Changing a minibinder against Haloarcula dUTPase

The binder covered a patch of strands and loops on deoxyuridine 5'-triphosphate nucleotidohydrolase (dUTPase) from Haloarcula. It was an acidic surface, with glutamates and aspartates surrounding a few nonpolar side chains. Every structure and outcome here was computed, and no affinity was measured.

The target: MFKSGQFVASKLDGLRETQVQPNGVDLTLGAVYEQVEPGRIERGGKTIGEREECVAEDGVYHIDPGGYVVEYADRVVIPEGHVGFLYPRSSLLRNSCMLDTAVWDAGYEGRGEGLLEVHHPIELETGARIAQLVLAEAAHEGTYEGSYQHENLD

The starting binder, 68 residues long: PDWVAIFRAMNLDELEAAVRAFVAAGNKDPDEYKAFKRALRKAYHKTDDPEDKKIIESLFRMLWEHAR

Predicted complex (target, then binder):
Amino acid sequence: MFKSGQFVASKLDGLRETQVQPNGVDLTLGAVYEQVEPGRIERGGKTIGEREECVAEDGVYHIDPGGYVVEYADRVVIPEGHVGFLYPRSSLLRNSCMLDTAVWDAGYEGRGEGLLEVHHPIELETGARIAQLVLAEAAHEGTYEGSYQHENLD
Amino acid sequence: PDWVAIFRAMNLDELEAAVRAFVAAGNKDPDEYKAFKRALRKAYHKTDDPEDKKIIESLFRMLWEHAR
């Protein structure tokens, strides 16, 4: 069962009122990165290619078409008994951008990251609402023990 | 020409002048454009001077607007 936005909001801290939506919580843009070195995915390991933050002017990124990694500004906690999904806000889709995400496992905590596909130039302001987090009740065996636990928390 | 190597060798004053000349000429070469962005980003993350950061930010905006 997918949970209400109030339920999702109750599991997170520091949200603005405008981030709470009927079916989830809007996450905000923290930073935008470009890959500058290749990565490698192996049967028993991975290397994330080196990346550099894009340059913003007065908190506004001026973005060319391409692929980018975004870091959300919000700390996310996926409670036990739930799985998280993140979808782009429709304003990104309407501006020829897609925001792709992996599954967010129960027990994950961090400021997560996602793939931003830009197919037409766009300006993105730091702190703008770009995605919506939804939670569903789901069975799981164990909790998140991945490499990204507590990522980007400082 | 190897624009990446050329622009990497420039200091910020030289980069600013080169970016302004590129824009003033109406130059739209995609290889030069990408090389400018790379050089400015490297300079941005290398400096701790807030005034230099503001200059670089404005040059990024200028390049982006020019390419549109």
């Amino acid at each position: 069962m997918f949970k209400s936005g109030q339920f999702v909001a109750s599991k997170l801290d520091g949200l603005r009122e405008t981030q709470v939506q009927p079916n989830g919580v809007d996450l905000t843009l923290g930073a935008v990165y470009e890959q500058v070195e290749p990565g490698r995915i192996e049967r028993g390991g991975k290397t994330i290619g080196e990346r550099e933050e894009c340059v913003a002017e007065d908190g506004v990124y001026h973005i060319d078409p391409g692929g980018y990694v975004v870091e959300y500004a919000d700390r996310v906690v996926i409670p036990e008994g739930h799985v998280g999904f993140l979808y782009p806000r429709s304003s990104l889709l309407r501006n020829s951008c897609m925001l792709d995400t992996a599954v967010w496992d129960a027990g994950y905590e961090g400021r997560g990251e996602g793939l931003l596909e830009v197919h037409h130039p766009i300006e993105l302001e730091t702190g703008a609402r770009i995605a919506q987090l939804v939670l569903a009740e789901a069975a799981h065996e164990g909790t998140y023990e991945g490499s990204y636990q507590h990522e980007n928390l400082d | 020409p190897d624009w990446v190597a050329i622009f990497r060798a420039m200091n910020l004053d030289e980069l600013e002048a080169a970016v302004r000349a590129f824009v003033a000429a109406g130059n739209k070469d995609p290889d030069e454009y990408k090389a400018f962005k790379r050089a400015l980003r490297k300079a941005y993350h290398k400096t701790d001077d807030p005034e230099d950061k503001k200059i670089i930010e404005s040059l990024f905006r200028m390049l982006w607007e020019h390419a549109r």

From the binder's third helix, Y33 and K37 met target D64, R41 paired with target E34 and E52, K42 also paired with E52, and H45 reached target E53. Binder Y44 and, from the fourth helix, F60 rested on target V55. Further along, binder R61 paired with target E57, and binder W64 lay against target H62, I63 and P121 through E123. Each step changed the best design so far, called the parent, and was compared with it. Changes always refer to binder residues.

1. K42I/E57D/S58D was expected to hurt badly. No reliable complex emerged, so the new contacts were unknown. In the parent, binder K42 had a salt bridge to target E52, and binder E57 lay along target V55, A56 and E57, close to target D58. Removing a positive charge and adding a negative one may have been a poor match for this acidic surface.

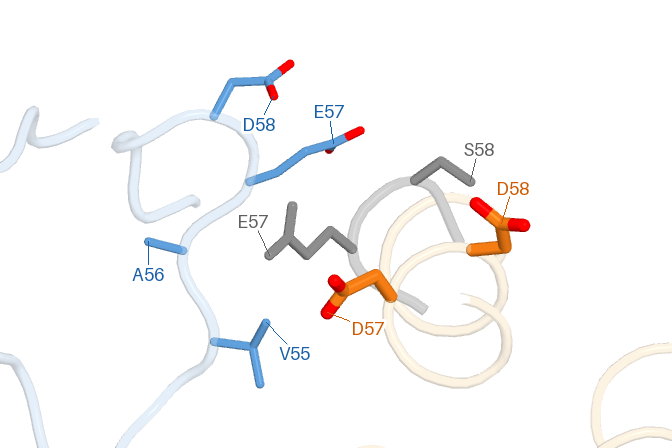
E57D and S58D beside target V55, A56, E57 and D58, with old side chains gray, new ones orange and target residues blue. Only one of the repeated predictions is pictured each time, with dashes for its possible hydrogen bonds; the description keeps to bonds found in a majority of the models.

2. With K42M/R68Q, predicted binding stayed about level, and the parent was kept. Binder M42 gave up the salt bridge to target E52 and found no lasting partner, while Q68, in the binder's terminal loop, leaned on target P121 as the arginine had. Neither positive charge appeared essential.

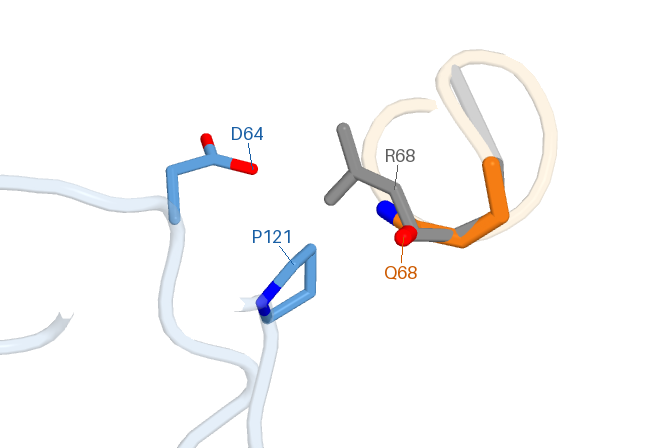
R68Q near target D64 and P121.

3. R41Y/F60W/W64Y was expected to hurt severely. The binder could not be placed with confidence. The changes removed the charge that paired with target E34 and E52, enlarged the ring on target V55, and replaced the tryptophan that hydrogen-bonded to target D64 and the I63 backbone. Any of them could have been responsible.

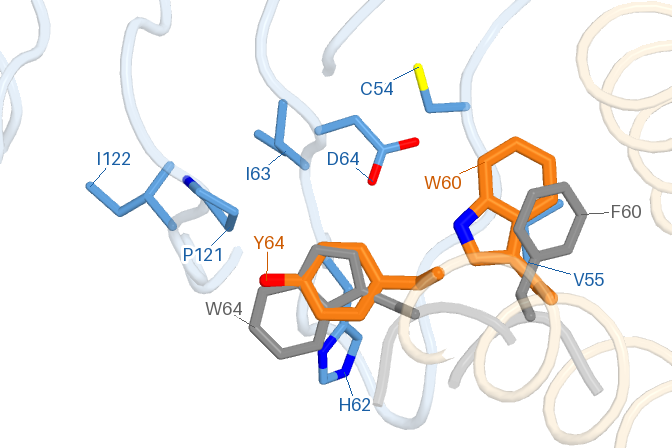
W64Y and F60W among target V55, H62, I63, D64 and P121.

4. R41K/E57D, too, was expected to hurt a great deal. Again there was no trustworthy binding arrangement. Both changes kept their charge but shortened the side chain, at positions that had touched target V55, so shape and reach plausibly mattered. E57D had also appeared in step 1, though never alone.

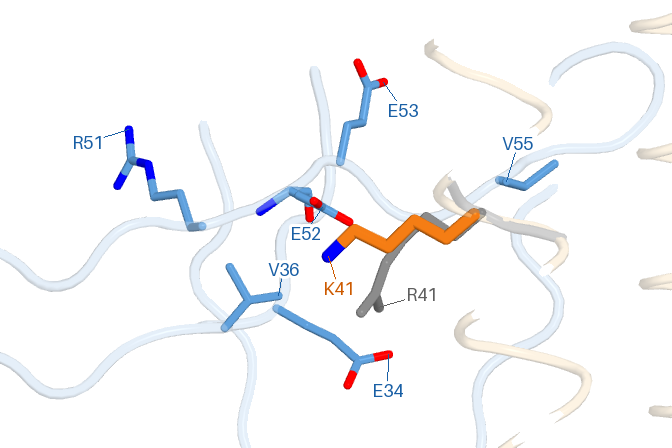
R41K near target E34, E52 and V55, with the variant laid onto the earlier design's pose.

5. R41Q/R68Q was expected to help, and it became the parent. Binder Q41 traded the salt bridges to target E34 and E52 for a hydrogen bond to E52, while staying on target V55. Binder H45 now touched E52 as well, and Q68 remained on target P121. Since R68Q had been part of the neutral step 2, position 41 was the likelier source of the gain. An amide can bond to a carboxylate with less bulk than arginine.

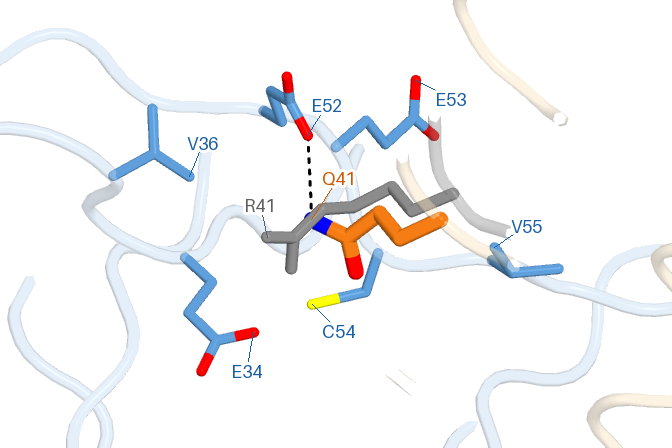
R41Q beside target E34, E52, E53 and V55.

6. The model expected Q41Y/Q68M to hurt heavily. Binder Y41 lay against target E52 and bonded to the E53 backbone, but lost the hydrogen bond to E52 and the contact with target V55. Its neighbor K42 also let go of E52, suggesting that the ring disturbed this corner. Binder M68 still rested on target P121.

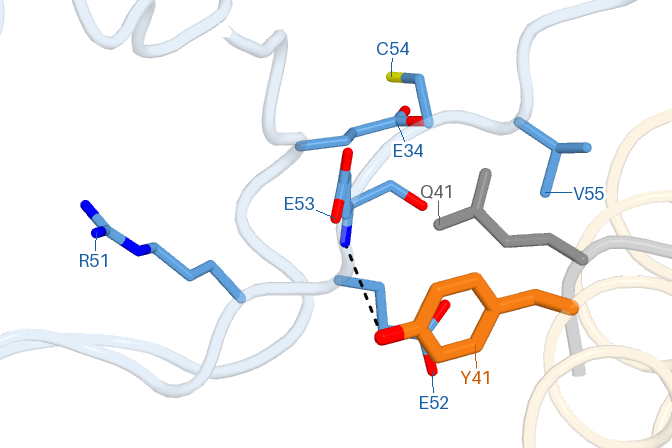
Q41Y beside target E52, E53 and V55.

7. E57A/F60Y was expected to help, and both changes were carried forward. Binder A57 touched only target E57, where the glutamate had also covered V55 and A56. Binder Y60 kept the ring on target V55, and binder R38 picked up a salt bridge to target E34. Withdrawing an acid from an acidic loop was a reasonable explanation, although the added hydroxyl at 60 could have contributed.

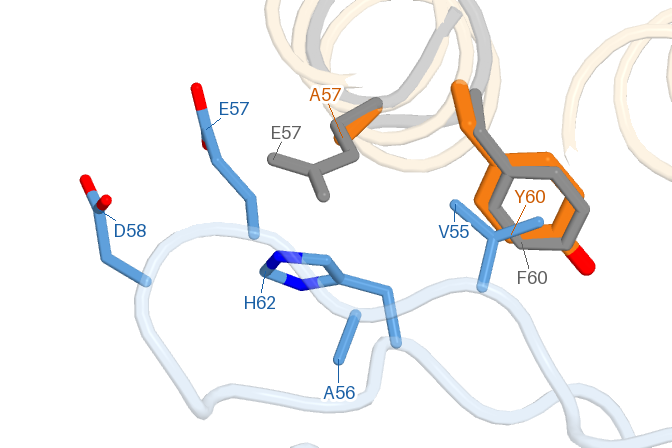
E57A and F60Y near target V55, A56, E57 and H62.

8. For A57I/R61A, the expectation was that it would hurt greatly. Binder I57 reached no partner beyond target E57. Alanine at 61 lost the arginine's salt bridge to that residue and its packing on target H62. Binder W64 also lost its hydrogen bonds to target D64 and the I63 backbone, so the disturbance seemed to extend along the helix.

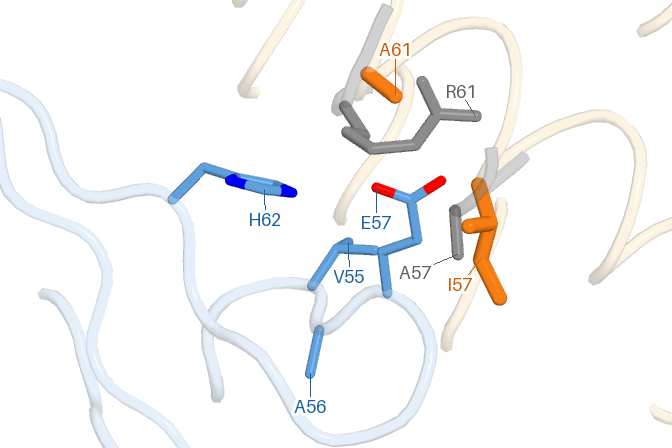
A57I and R61A near target V55, A56, E57 and H62.

9. K37Y/A57G/R61K was expected to hurt by a wide margin. Binder Y37 turned to target E34, abandoning the salt bridge to target D64. Binder K61 still lay on target E57 and H62 but formed no salt bridge, and G57, a residue that tends to loosen helices, only grazed the target. New backbone hydrogen bonds from binder Q41 and Y60 evidently did not compensate.

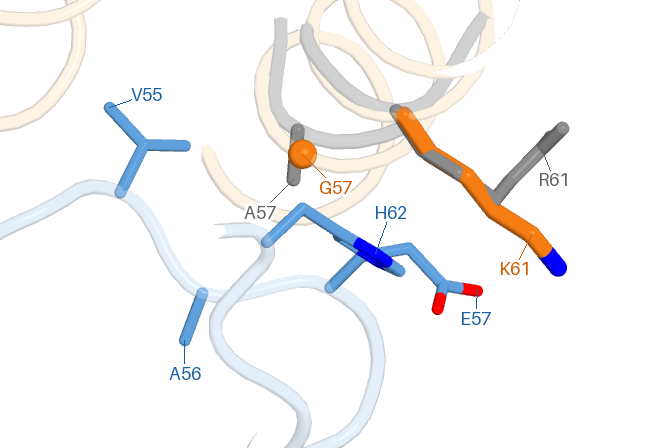
R61K and A57G near target V55, A56, E57 and H62.

10. K37A/Q68F was expected to hurt considerably. Binder F68 spread over target D64, P65 and P121, a broader contact than glutamine had made, while A37 no longer reached the target. As in step 9, a large setback accompanied the loss of the salt bridge to D64, though a greasy ring beside that acid may also have been unwelcome.

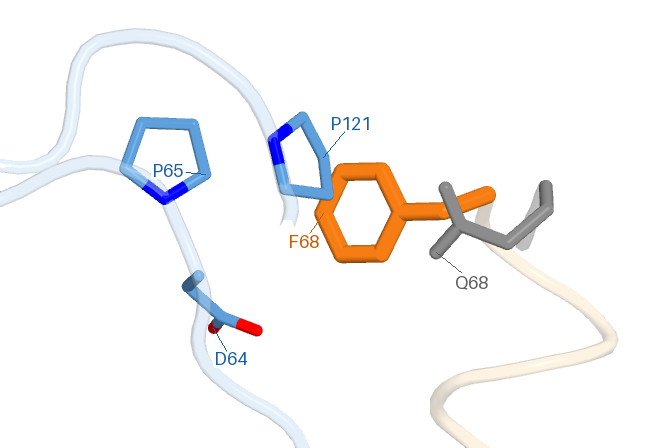
Q68F against target D64, P65 and P121.

11. Y44F/R61Y was expected to hurt. Binder F44 stayed on target V55, and Y61 covered target E57 and H62, but a neutral ring could not supply the salt bridge to E57. Elsewhere, binder R38 released target E34, and Q41 shifted its hydrogen bonding from the target E52 side chain to the nearby backbone.

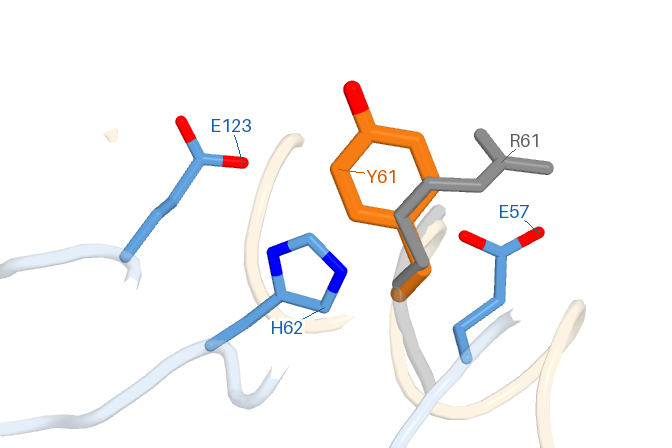
R61Y near target E57, H62 and E123.

12. Q41E/K42R was expected to make little difference, so the parent stood. Binder E41 lost its contacts with target E52 and V55 and sat near the like charge of target E34, while R42 kept no regular contact in place of the lysine's salt bridge to E52. The contacts did not explain this tolerance.

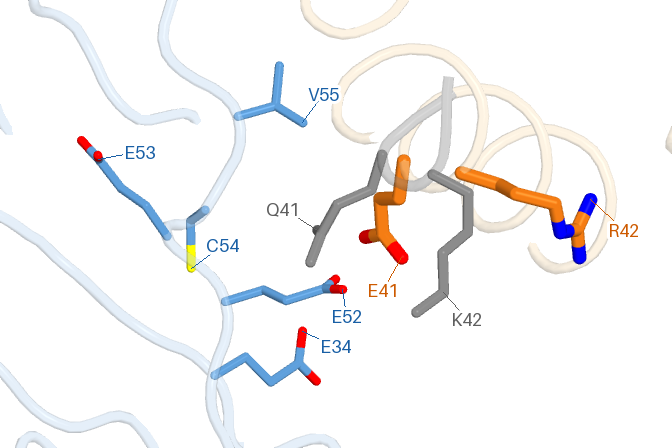
Q41E and K42R near target E34, E52, E53 and V55.

13. A57L/S58E/W64K was expected to hurt drastically. The prediction settled on no dependable complex. A flexible lysine could hardly reproduce the tryptophan's flat face against target H62, I63 and P121, and step 3 had ended similarly without that tryptophan. However, added bulk and an added acid near target E57 were also candidates.

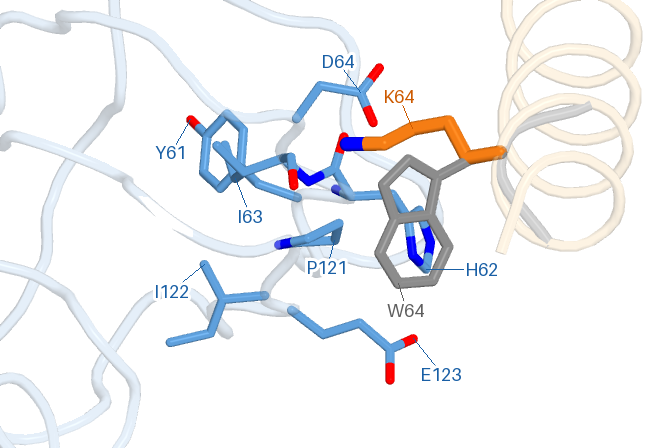
W64K near target H62, I63, D64 and P121, with the variant laid onto the earlier design's pose.

14. The pair H45R/Q68H was expected to hurt. Binder R45 gained a salt bridge to target E52 but lost the histidine's hydrogen bond to the target E53 backbone, and binder Q41 stopped bonding to E52. Binder H68 stayed on target P121 and added a hydrogen bond to target D64. The new polar contacts apparently did not repay those displaced.

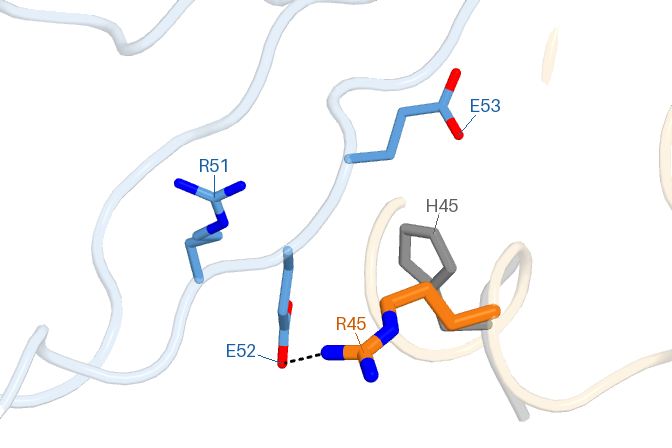
H45R near target R51, E52 and E53.

15. A57Q/Y60E was expected to hurt substantially. Binder Q57 bonded to the target A56 backbone and E60 to target H62, yet binder W64 lost its bond to the target I63 backbone. A carboxylate now stood where a ring had covered target V55, probably a poor exchange on a nonpolar spot surrounded by acids.

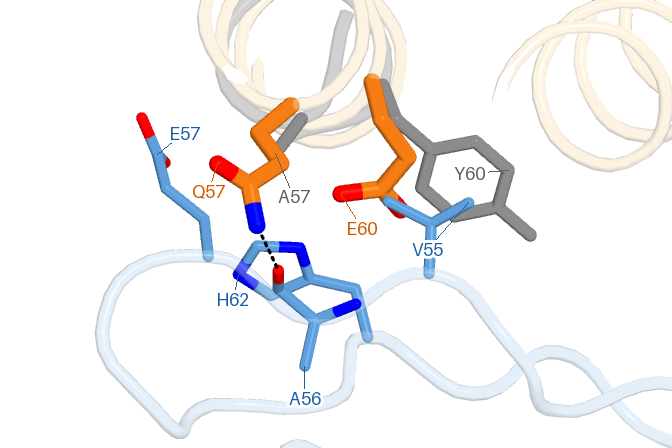
A57Q and Y60E beside target V55, A56, E57 and H62.

16. Together, K37R/Q41M/A57R were expected to hurt. Binder R37 preserved the salt bridge to target D64 and added a bond to the target H62 backbone, while R57 lay along target V55 through E57 without forming an ion pair. Binder M41 touched target E34 and E52 but could not match the amide's hydrogen bond. Step 12 had tolerated losing that bond, so the cause remained uncertain.

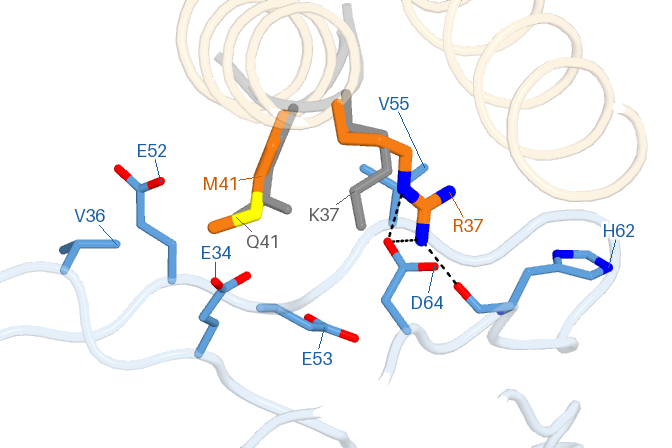
Q41M and K37R near target E34, E52, V55, H62 and D64.

17. V19T/H45N/A57E was expected to hurt. Position 19, in the binder's second helix, had no lasting target contact either way. Binder N45 retained the hydrogen bond to the target E53 backbone. The restored glutamate at 57 again lay along the target's acidic loop, and binder W64 lost its bond to the target I63 backbone. Reversing part of step 7 was a plausible cause.

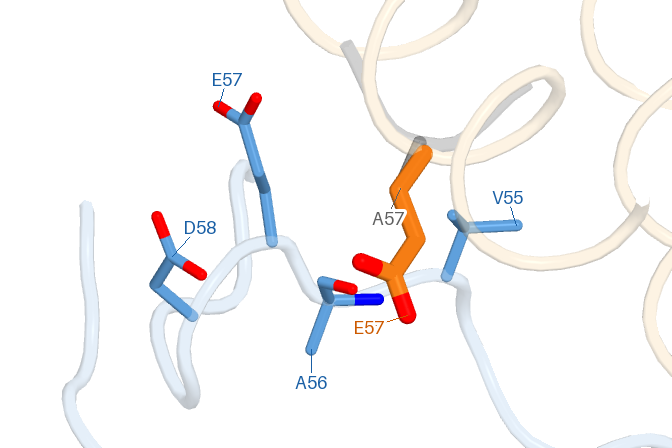
A57E beside target V55, A56, E57 and D58.

18. K42R/H45N/S58R was expected to help, and it replaced the parent. Binder N45 held the target E53 backbone and touched E52, and binder Y44 gained a hydrogen bond to the target A56 backbone. Binder R42 and R58 only brushed target E52 and E57, respectively, so any benefit from R58 may have been general attraction to the acidic surface. K42R and H45N had each appeared before without a gain, but no variant separated the contributions.

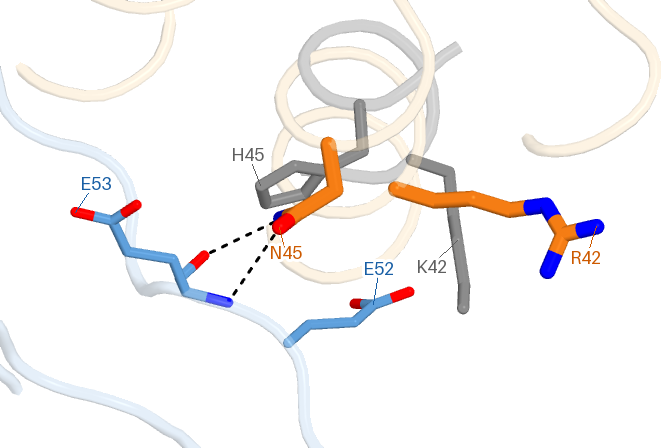
H45N and K42R near target E52 and E53.

The design from step 18 was the best overall, carrying R41Q/K42R/H45N/E57A/S58R/F60Y/R68Q. Its interface was modelled with confidence, and its predicted binding was far better than that of the start.

The final binder: PDWVAIFRAMNLDELEAAVRAFVAAGNKDPDEYKAFKRALQRAYNKTDDPEDKKIIARLYRMLWEHAQ

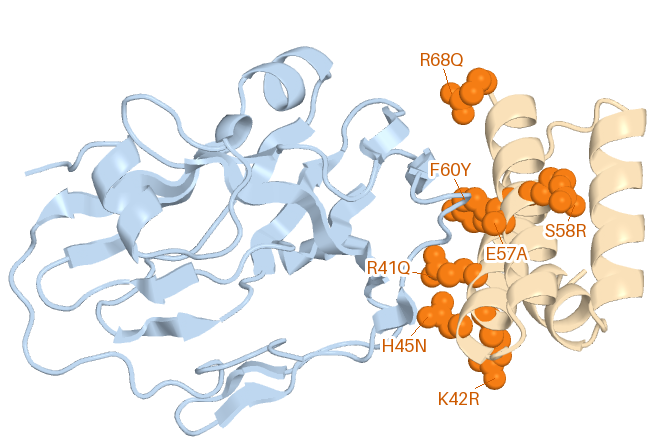
The whole final complex, with the target pale blue, the binder pale orange and side chains that differ from the start as orange spheres.

What did this target want? With the caution that changes always came in groups, the predictions favored tryptophan at binder 64, lying across target H62, I63 and P121 and bonding to target D64 and the I63 backbone. They favored lysine at binder 37 for target D64, supported by the untested Y33, and arginine at binder 61 for target E57. Target V55 was best covered by binder tyrosines at 44 and 60.

Around target E52 and E53, the predictions favored neutral amides, glutamine at binder 41 and asparagine at 45, so an acidic surface did not call for a salt bridge everywhere. Alanine suited binder 57, arginine suited 58 and glutamine sufficed at 68, while 42 was fairly tolerant. The changes to avoid were acids at binder 57, 58 or 60, glycine or larger side chains at 57, tyrosine at 41, greasy residues at 68, and anything that gave up W64 or the salt bridges from K37 and R61.